Side-chain replacements in a minibinder against a DUF4406 protein

The target is a DUF4406 domain-containing protein from Bacteroidales, and the sequence used here may be a single domain of it. The site is a mostly helical surface where leucine, valine and isoleucine side chains lie among charged and polar ones.

Target sequence: MKWYISGKISGLPTDQVTAKFQQAEQQIRAFGHEPVNPINNGLGSEASWNEHLVADVALLLECDAIYLLKDWGDSRGSRIEANIAEECGLQIVHQPEYATYESRM

Starting design, a helical minibinder of 82 residues: SVEDTRDILGKLMDYVAIITAKLLADMRGPDQRRLARLTARLNRAVADGDDDDAMRTAFKAVKLLKKAGPEIAERKRRAGIQ

Backbone model:
């Protein structure tokens, strides 16, 4: 079903964040589920900070599961999203720690 | 922590305010009344500084709204409104 991707964003280069979330999308699709990537939530540049916050919670709560990336514990935002997901009955799914090969990573 | 609780509560209250504005008119009467009671209790808990009651009440309101959205969409689909 729908899996919300949650992991560390703040303090990382933008291209690294984008690539890691896109990798998670591929993993979720390989599991047979639909990824929801908050990096591309469709908000325009004029959206207020509150609209961005509400959009992320709305995206999360429309999902069936949260997909926690390996670095989620180092992210306050990801820990908050995990708390909300657990309280609201979403499935908690941890990104595998074993090696994942990608042809051109 | 107190800072994490305040951040979570803020996110939930924003969600409740915005999604209530979108759904309230289409919600069933019992759900409307329950949401009103939860909203009143949430506002009171925040005013009293009772973070635990505010948090519990906010999650109850979020769960009600999360369930109500799909029910309203299905009801409209069956009635041919879309």
């Amino acid at each position: 079903m729908k899996w919300y991707i949650s992991g560390k964003i703040s303090g990382l280069p933008t291209d690294q964040v984008t690539a890691k979330f896109q990798q998670a999308e591929q993993q979720i699709r390989a599991f047979g589920h639909e990824p929801v990537n908050p990096i591309n939530n469709g908000l325009g540049s004029e959206a207020s900070w509150n609209e961005h916050l509400v959009a992320d919670v709305a995206l999360l709560l429309e999902c069936d599961a949260i997909y926690l990336l390996k670095d989620w514990g180092d992210s306050r935002g990801s820990r908050i999203e995990a708390n909300i997901a657990e309280e609201c009955g979403l499935q908690i799914v941890h990104q595998p720690e074993y090696a994942t090969y990608e042809s051109r990573m | 922590s107190v800072e994490d609780t305040r951040d979570i509560l803020g996110k939930l209250m924003d969600y409740v305010a915005i999604i209530t504005a979108k759904l309230l008119a289409d919600m069933r009467g019992p759900d409307q009344r329950r949401l009103a009671r939860l909203t009143a209790r949430l506002n009171r808990a925040v005013a009293d500084g009772d973070d635990d009651d505010a948090m519990r009440t906010a999650f109850k309101a979020v769960k009600l709204l999360k369930k109500a959205g799909p029910e309203i969409a299905e009801r409209k689909r069956r009635a041919g409104i879309q």

All structures and outcomes here are computed, with each verdict resting on how a predicted interface scores and none on an experiment.

At the start, the binder's first helix lays Ile8, Lys11, Leu12, Tyr15 and Ile18 across a nonpolar patch formed by target Val54, Val57, Ala58, Leu61, Ile80 and Ile84. Binder Asp4 and Asp7 form salt bridges with target Arg76. From the binder's third helix, Phe59 rests against target Ile84, Glu87 and Cys88, while Lys63 and Lys66 reach target Glu87 and Leu61, respectively. Each candidate is made from the best design so far, called the reference, and compared with it.

The first candidate has lysine in place of binder Phe59 and is predicted to weaken binding. The phenyl ring covers target Ile84, Glu87 and Cys88, whereas the lysine variant cannot be placed on the target with confidence. A flexible, charged chain is probably a poor substitute for a broad nonpolar face.

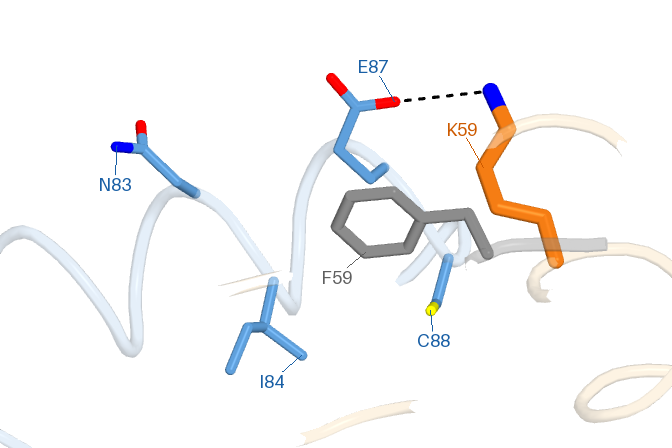
Lysine in place of binder Phe59, with the old side chain in gray, the new one in orange, and target Asn83, Ile84, Glu87 and Cys88 in blue. These views use one predicted model apiece and draw its polar contacts as dashes; some don't hold up in repeat predictions, and the text doesn't count them.

Aspartate in place of Phe59 also scores below the reference. Its binding geometry is uncertain, so no new contacts can be read. The likely costs are the missing ring and a negative charge brought close to target Glu87.

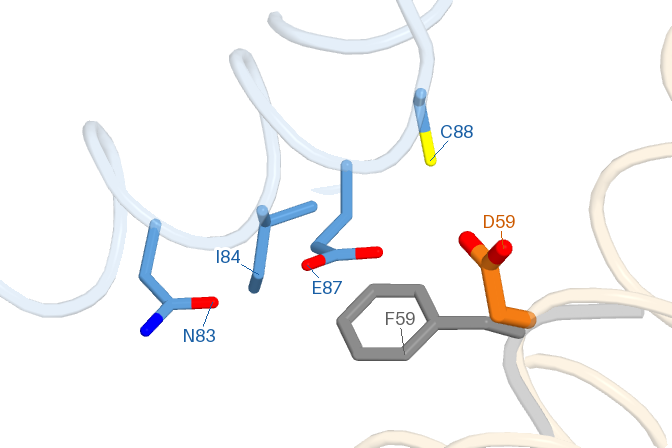
Aspartate in place of Phe59, laid onto the reference pose beside target Ile84, Glu87 and Cys88.

With isoleucine in place of Phe59, the candidate is inferior by the score, and again no reliable arrangement of the complex emerges. Isoleucine is nonpolar, which suggests that the surface around target Ile84 and Cys88 needs the reach or flat shape of the ring as well as its hydrophobicity. The starting design remains the reference.

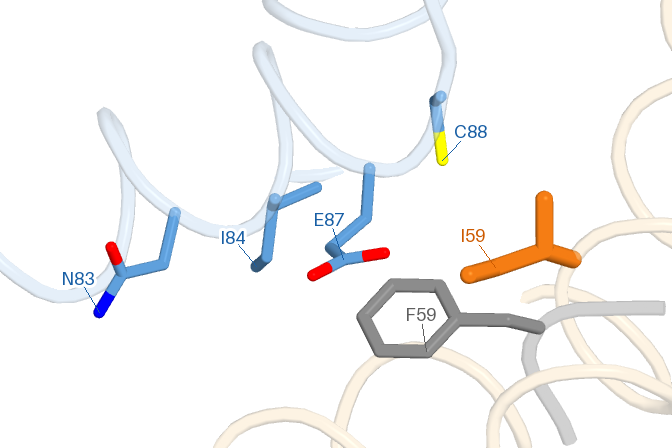
Isoleucine in place of Phe59, near target Ile84, Glu87 and Cys88.

Valine in place of Lys11, on the binder's first helix, is predicted to strengthen binding greatly. The lysine lies against target Val57 and Ile80, while the valine sits against Leu53 and Val57. Elsewhere, binder Lys63 gains contact with target Cys88, and the backbone hydrogen bond from binder Glu3 to target Arg76 disappears. In this pose, a compact nonpolar side chain plausibly fills the patch without the cost of drawing a charge away from water. This candidate becomes the reference.

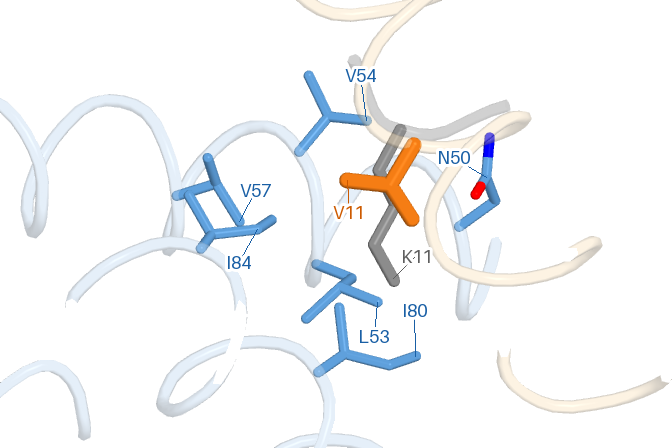
Valine in place of Lys11, among target Leu53, Val54, Val57 and Ile80.

Arginine in place of Lys63, on the third helix, leaves the score essentially level. Both side chains donate a hydrogen bond to the backbone of target Glu87 and touch Cys88, so either long, basic residue seems able to do the job. An added contact between binder Asp14 and target Val54 brings no evident benefit, and Lys63 stays.

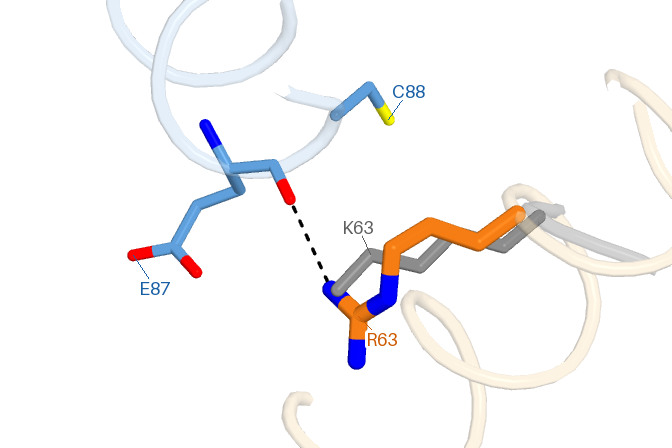
Arginine in place of Lys63, beside target Glu87 and Cys88.

Leucine in place of Asp4, near the beginning of the first helix, is superior by the score. In the current reference the aspartate forms a salt bridge with target Arg79. Leucine lies against that same arginine, and binder Lys63 gains a salt bridge with target Glu87. An exposed ion pair often contributes little because water competes for both partners, so nonpolar contact with the arginine's long chain may be the better trade, though the new bridge could also contribute. Leu4 is carried forward with Val11.

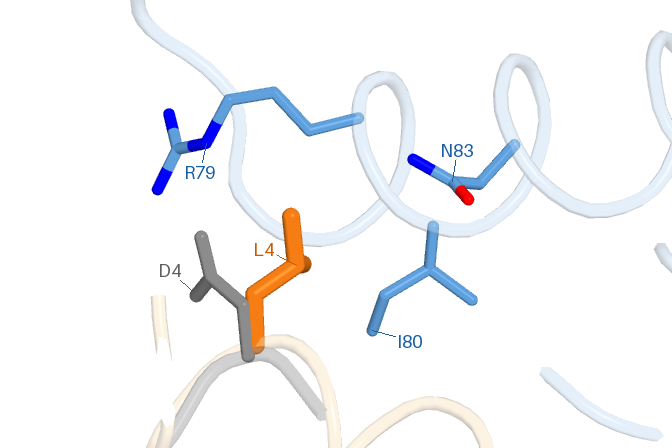
Leucine in place of Asp4, near target Arg79, Ile80 and Asn83.

Isoleucine in place of Thr39 makes no appreciable difference to predicted binding. The position is on the binder's second helix, and neither residue keeps a steady contact with the target, so the added hydrophobicity presumably has nothing to act on. The replacement is not kept.

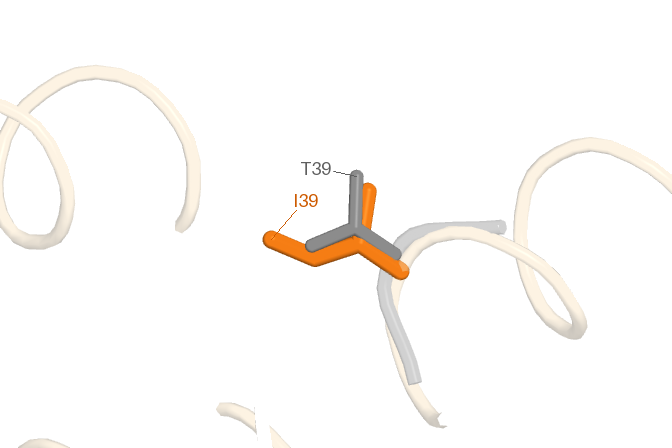
Isoleucine in place of Thr39, with no target residue close enough to draw.

Tyrosine in place of Leu12, on the first helix, is predicted to destabilize the complex severely. Tyrosine still meets target Ile84, as leucine does, but the surrounding interface loosens. Binder Ile8 loses target Ile80, binder Phe59 loses target Ile84, and binder Asp14 gives up a hydrogen bond to target Asn50. The larger side chain may act as a wedge, keeping its own contact while lifting its neighbours away. Leu12 is retained.

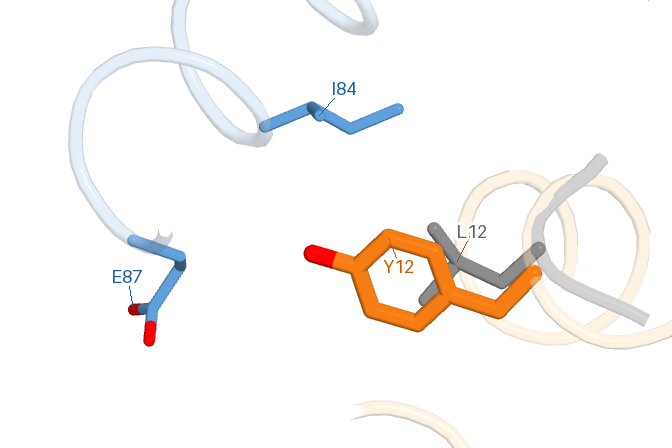
Tyrosine in place of Leu12, next to target Ile84 and Glu87.

A candidate with glutamate in place of Pro30 scores on a par with the reference. The replacement adds a charge and frees the backbone at this point in the second helix, but neither residue engages the target consistently. That probably explains the flat result, and the reference is unchanged.

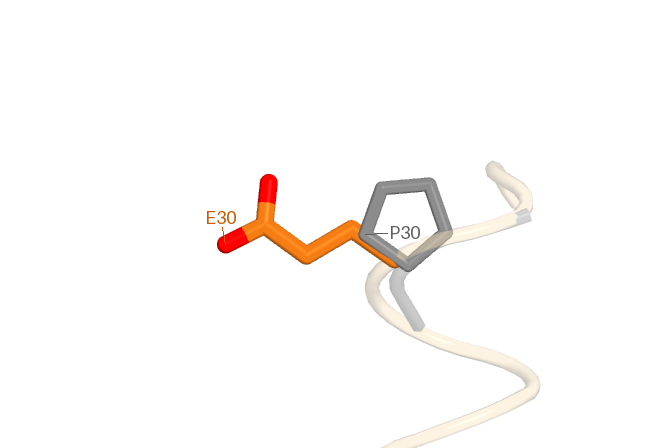
Glutamate in place of Pro30, with no target residue in drawing range.

Valine in place of Phe59 scores far below the reference. Where the ring spans target Ile84, Glu87 and Cys88, valine reaches only Glu87, and the salt bridge from binder Lys63 to that glutamate is lost too. Valine appears too short to cover the nonpolar part of this surface, in line with the earlier isoleucine result. Phe59 stays.

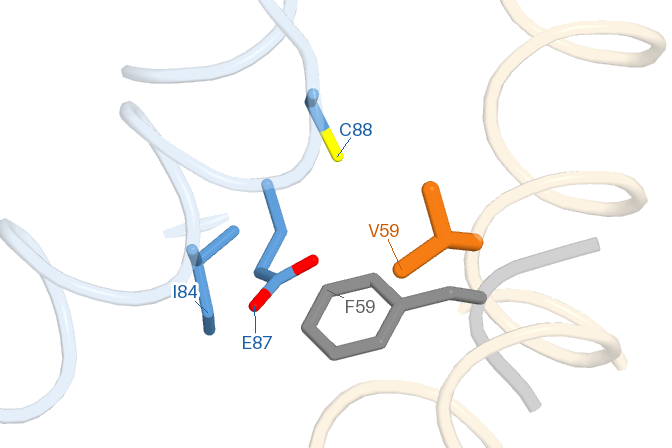
Valine in place of Phe59, facing target Ile84, Glu87 and Cys88.

Phenylalanine in place of Ile8, on the first helix, is predicted to weaken binding sharply. The ring keeps the isoleucine's contacts with target Ile80 and Asn83 and adds Ile84, while binder Asp7 loses touch with target Ile80. These contacts do not explain so large a drop. Crowding by the rigid ring is one possibility, and touching more of the target evidently need not mean fitting it better. The reference keeps Ile8.

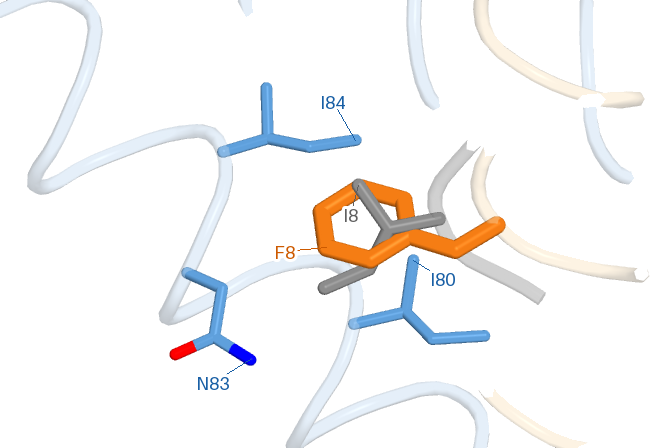
Phenylalanine in place of Ile8, by target Ile80, Asn83 and Ile84.

Arginine in place of Val11 is predicted to stabilize the complex. Valine contacts target Leu53 and Val57, whereas arginine lies along Val54 and Ala58, and the binder shifts on the target. Binder Leu4 now meets target Asn50 and Leu53. Binder Asp7 gives up its salt bridge with target Arg76 and moves to Val54, and both Asp7 and Ile8 leave target Ile80.

Since lysine at this position scores far below valine, positive charge alone is an unlikely explanation. The gain more plausibly belongs to the whole shifted arrangement, in which arginine can rest its carbon chain on nonpolar residues and may leave its charged tip in water. Leu4 is absent from the lysine design, so the two basic residues are not compared on equal terms. This candidate becomes the reference.

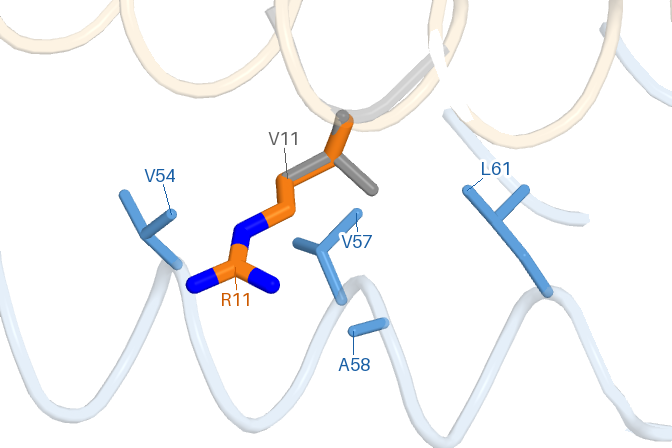
Arginine in place of Val11, with the old binder laid onto the new pose near target Val54, Val57, Ala58 and Leu61.

Methionine in place of Asp7, on the first helix, scores about the same as the reference. Aspartate touches target Val54, and the longer methionine extends to Asn50 and Glu51 as well, but binder Ile8 loses target Val57. The gain and the loss may cancel. Asp7 is kept.

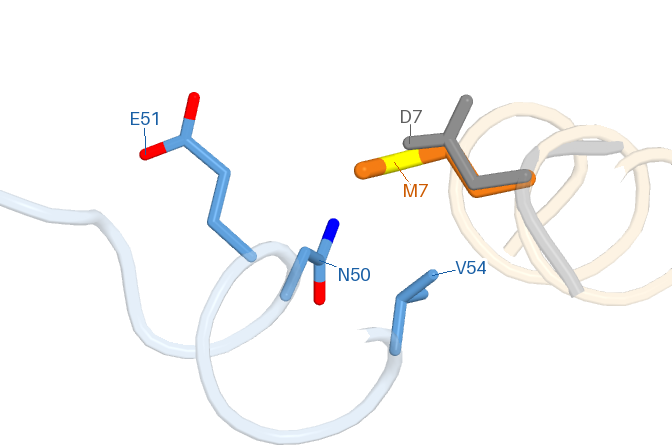
Methionine in place of Asp7, near target Asn50, Glu51 and Val54.

With arginine in place of Leu12, the candidate is far inferior by the score. In the shifted pose the leucine rests on target Leu61, while the arginine variant has no dependable placement. The surroundings are largely nonpolar and probably cannot accommodate a long, charged chain. Together with the tyrosine result, this points to a medium-sized aliphatic residue here, and leucine stays.

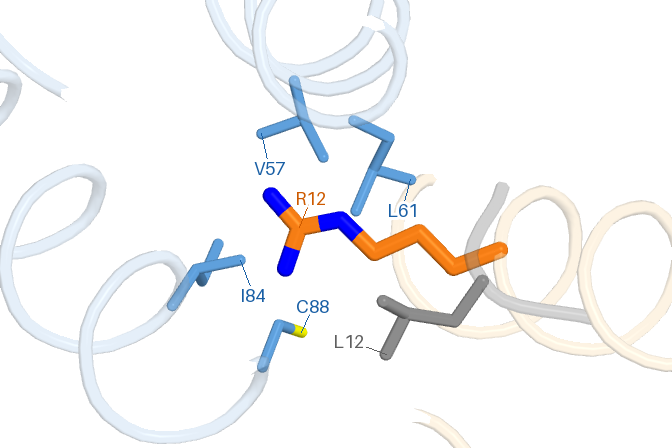
Arginine in place of Leu12, laid onto the reference pose among target Val57, Leu61, Ile84 and Cys88.

Proline in place of Ala25 has little effect on predicted binding. Neither residue makes lasting contact with the target. Proline usually disturbs a helix, but this position is late in the first helix, and any distortion may be too far from the contacting residues to matter. The replacement is not adopted.

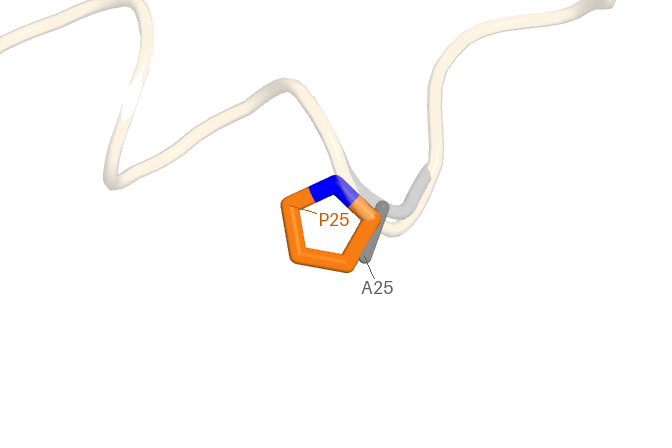
Proline in place of Ala25, with no target residue near enough to show.

Threonine in place of Arg28 is likewise neutral by the score. This binder loop position has no steady partner on the target before or after, so its length and charge seem to matter little to the interface. The reference stands.

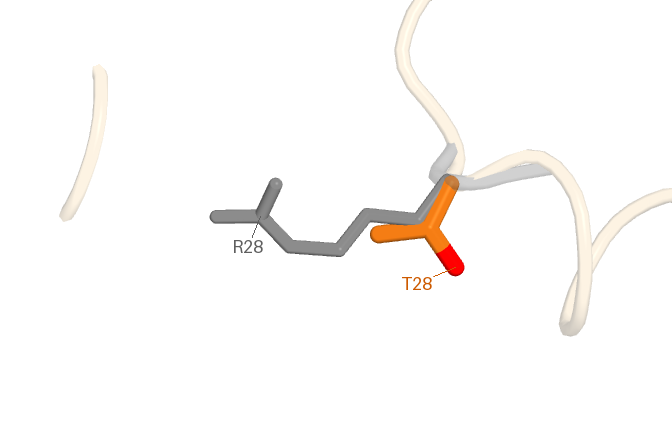
Threonine in place of Arg28, with the target too distant to draw.

Leucine in place of Phe59 scores below the reference. It holds on to target Ile84 and Glu87 but misses Cys88, and binder Ile8 loses its contact with target Ile84. Leucine seems to reproduce only part of the ring's coverage, so phenylalanine is retained.

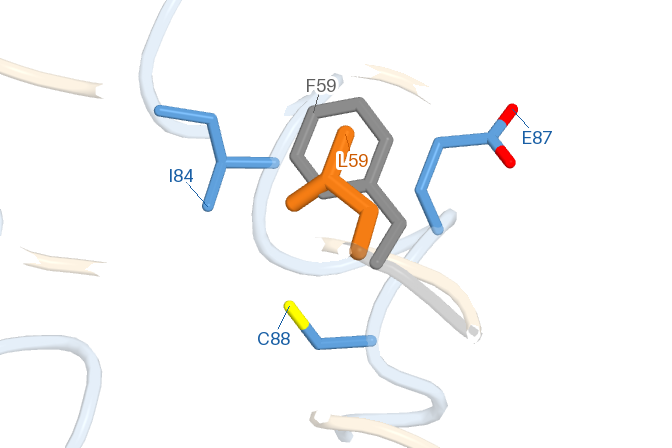
Leucine in place of Phe59, alongside target Ile84, Glu87 and Cys88.

Lysine in place of Phe59, this time in the design carrying Leu4 and Arg11, is predicted to weaken binding greatly. As in the starting design, the ring's contacts with target Ile84, Glu87 and Cys88 give way to an uncertain pose. The replacements in the first helix apparently cannot make up for losing this anchor, and the candidate is set aside.

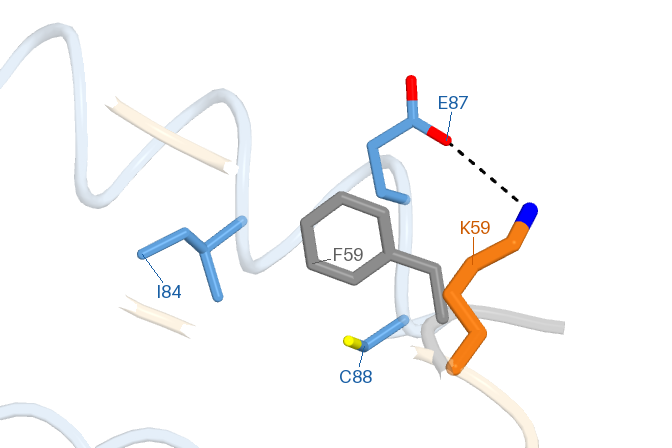
Lysine in place of Phe59, shown with target Ile84, Glu87 and Cys88.

Alanine in place of Arg11 scores far below the reference. The contacts with target Val54 and Ala58 disappear, alanine touches only Leu53, and the binder shifts again. Binder Asp7 leaves target Val54 and regains its salt bridge with Arg76, binder Asp7 and Ile8 return to target Ile80, and binder Leu4 leaves target Asn50 and Leu53. This resembles the earlier arrangement, suggesting that arginine holds the binder in the newer pose and that a methyl group is too small to fill the patch in the older one. Arg11 stays.

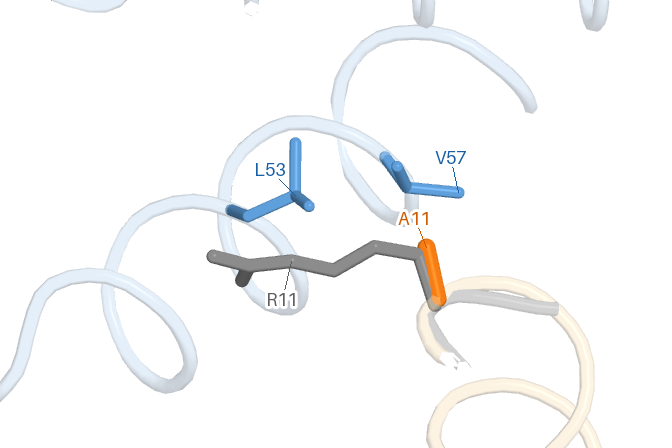
Alanine in place of Arg11, with the old binder laid onto the new pose near target Leu53 and Val57.

The best design of the series has leucine in place of Asp4 and arginine in place of Lys11. It scores far above the starting design, and its interface is predicted with confidence.

Final sequence: SVELTRDILGRLMDYVAIITAKLLADMRGPDQRRLARLTARLNRAVADGDDDDAMRTAFKAVKLLKKAGPEIAERKRRAGIQ

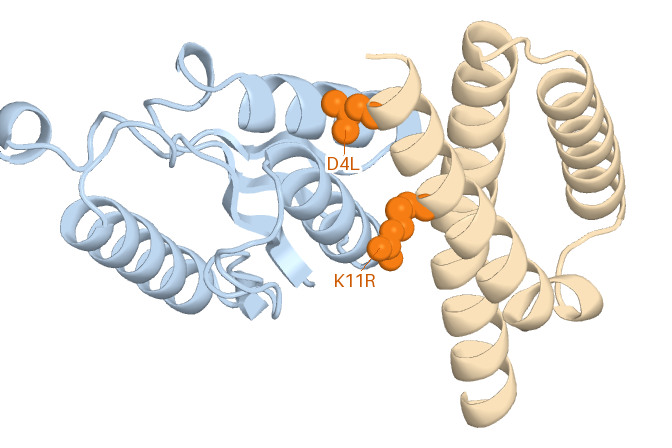
The whole final complex, with the target in pale blue, the binder in pale orange, and the side chains that differ from the start, Leu4 and Arg11, as orange spheres.

Against this target, the predictions favor a binder that covers the nonpolar surface with two helices. On the first, binder Leu4 meets target Asn50 and Leu53, binder Ile8 meets target Val57 and Ile84, and binder Leu12 and Tyr15 share target Leu61. Medium-sized aliphatic side chains are preferred at positions 4, 8 and 12, while position 7 accepts aspartate or methionine. The choice at position 11 is tied to the pose: valine suits the earlier one, and arginine lying along target Val54 and Ala58 scores higher in the shifted one.

On the third helix, the predictions favor phenylalanine at position 59, spanning target Ile84, Glu87 and Cys88, over every alternative tried. Lysine and arginine serve about equally at position 63, at least in the earlier pose. Binder Val62 touches target Cys88, and binder Lys66 hydrogen bonds to the backbone of target Leu61 and Cys63 while resting on Leu90, though these two positions, like Tyr15, are untested.

The choices predicted to weaken binding are a charged or smaller aliphatic residue at binder position 59, phenylalanine at 8, tyrosine or arginine at 12, and alanine at 11, as well as lysine at 11 and aspartate at 4 in the earlier pose. The replacements away from the interface, at positions 25, 28, 30 and 39, offer no predicted gain.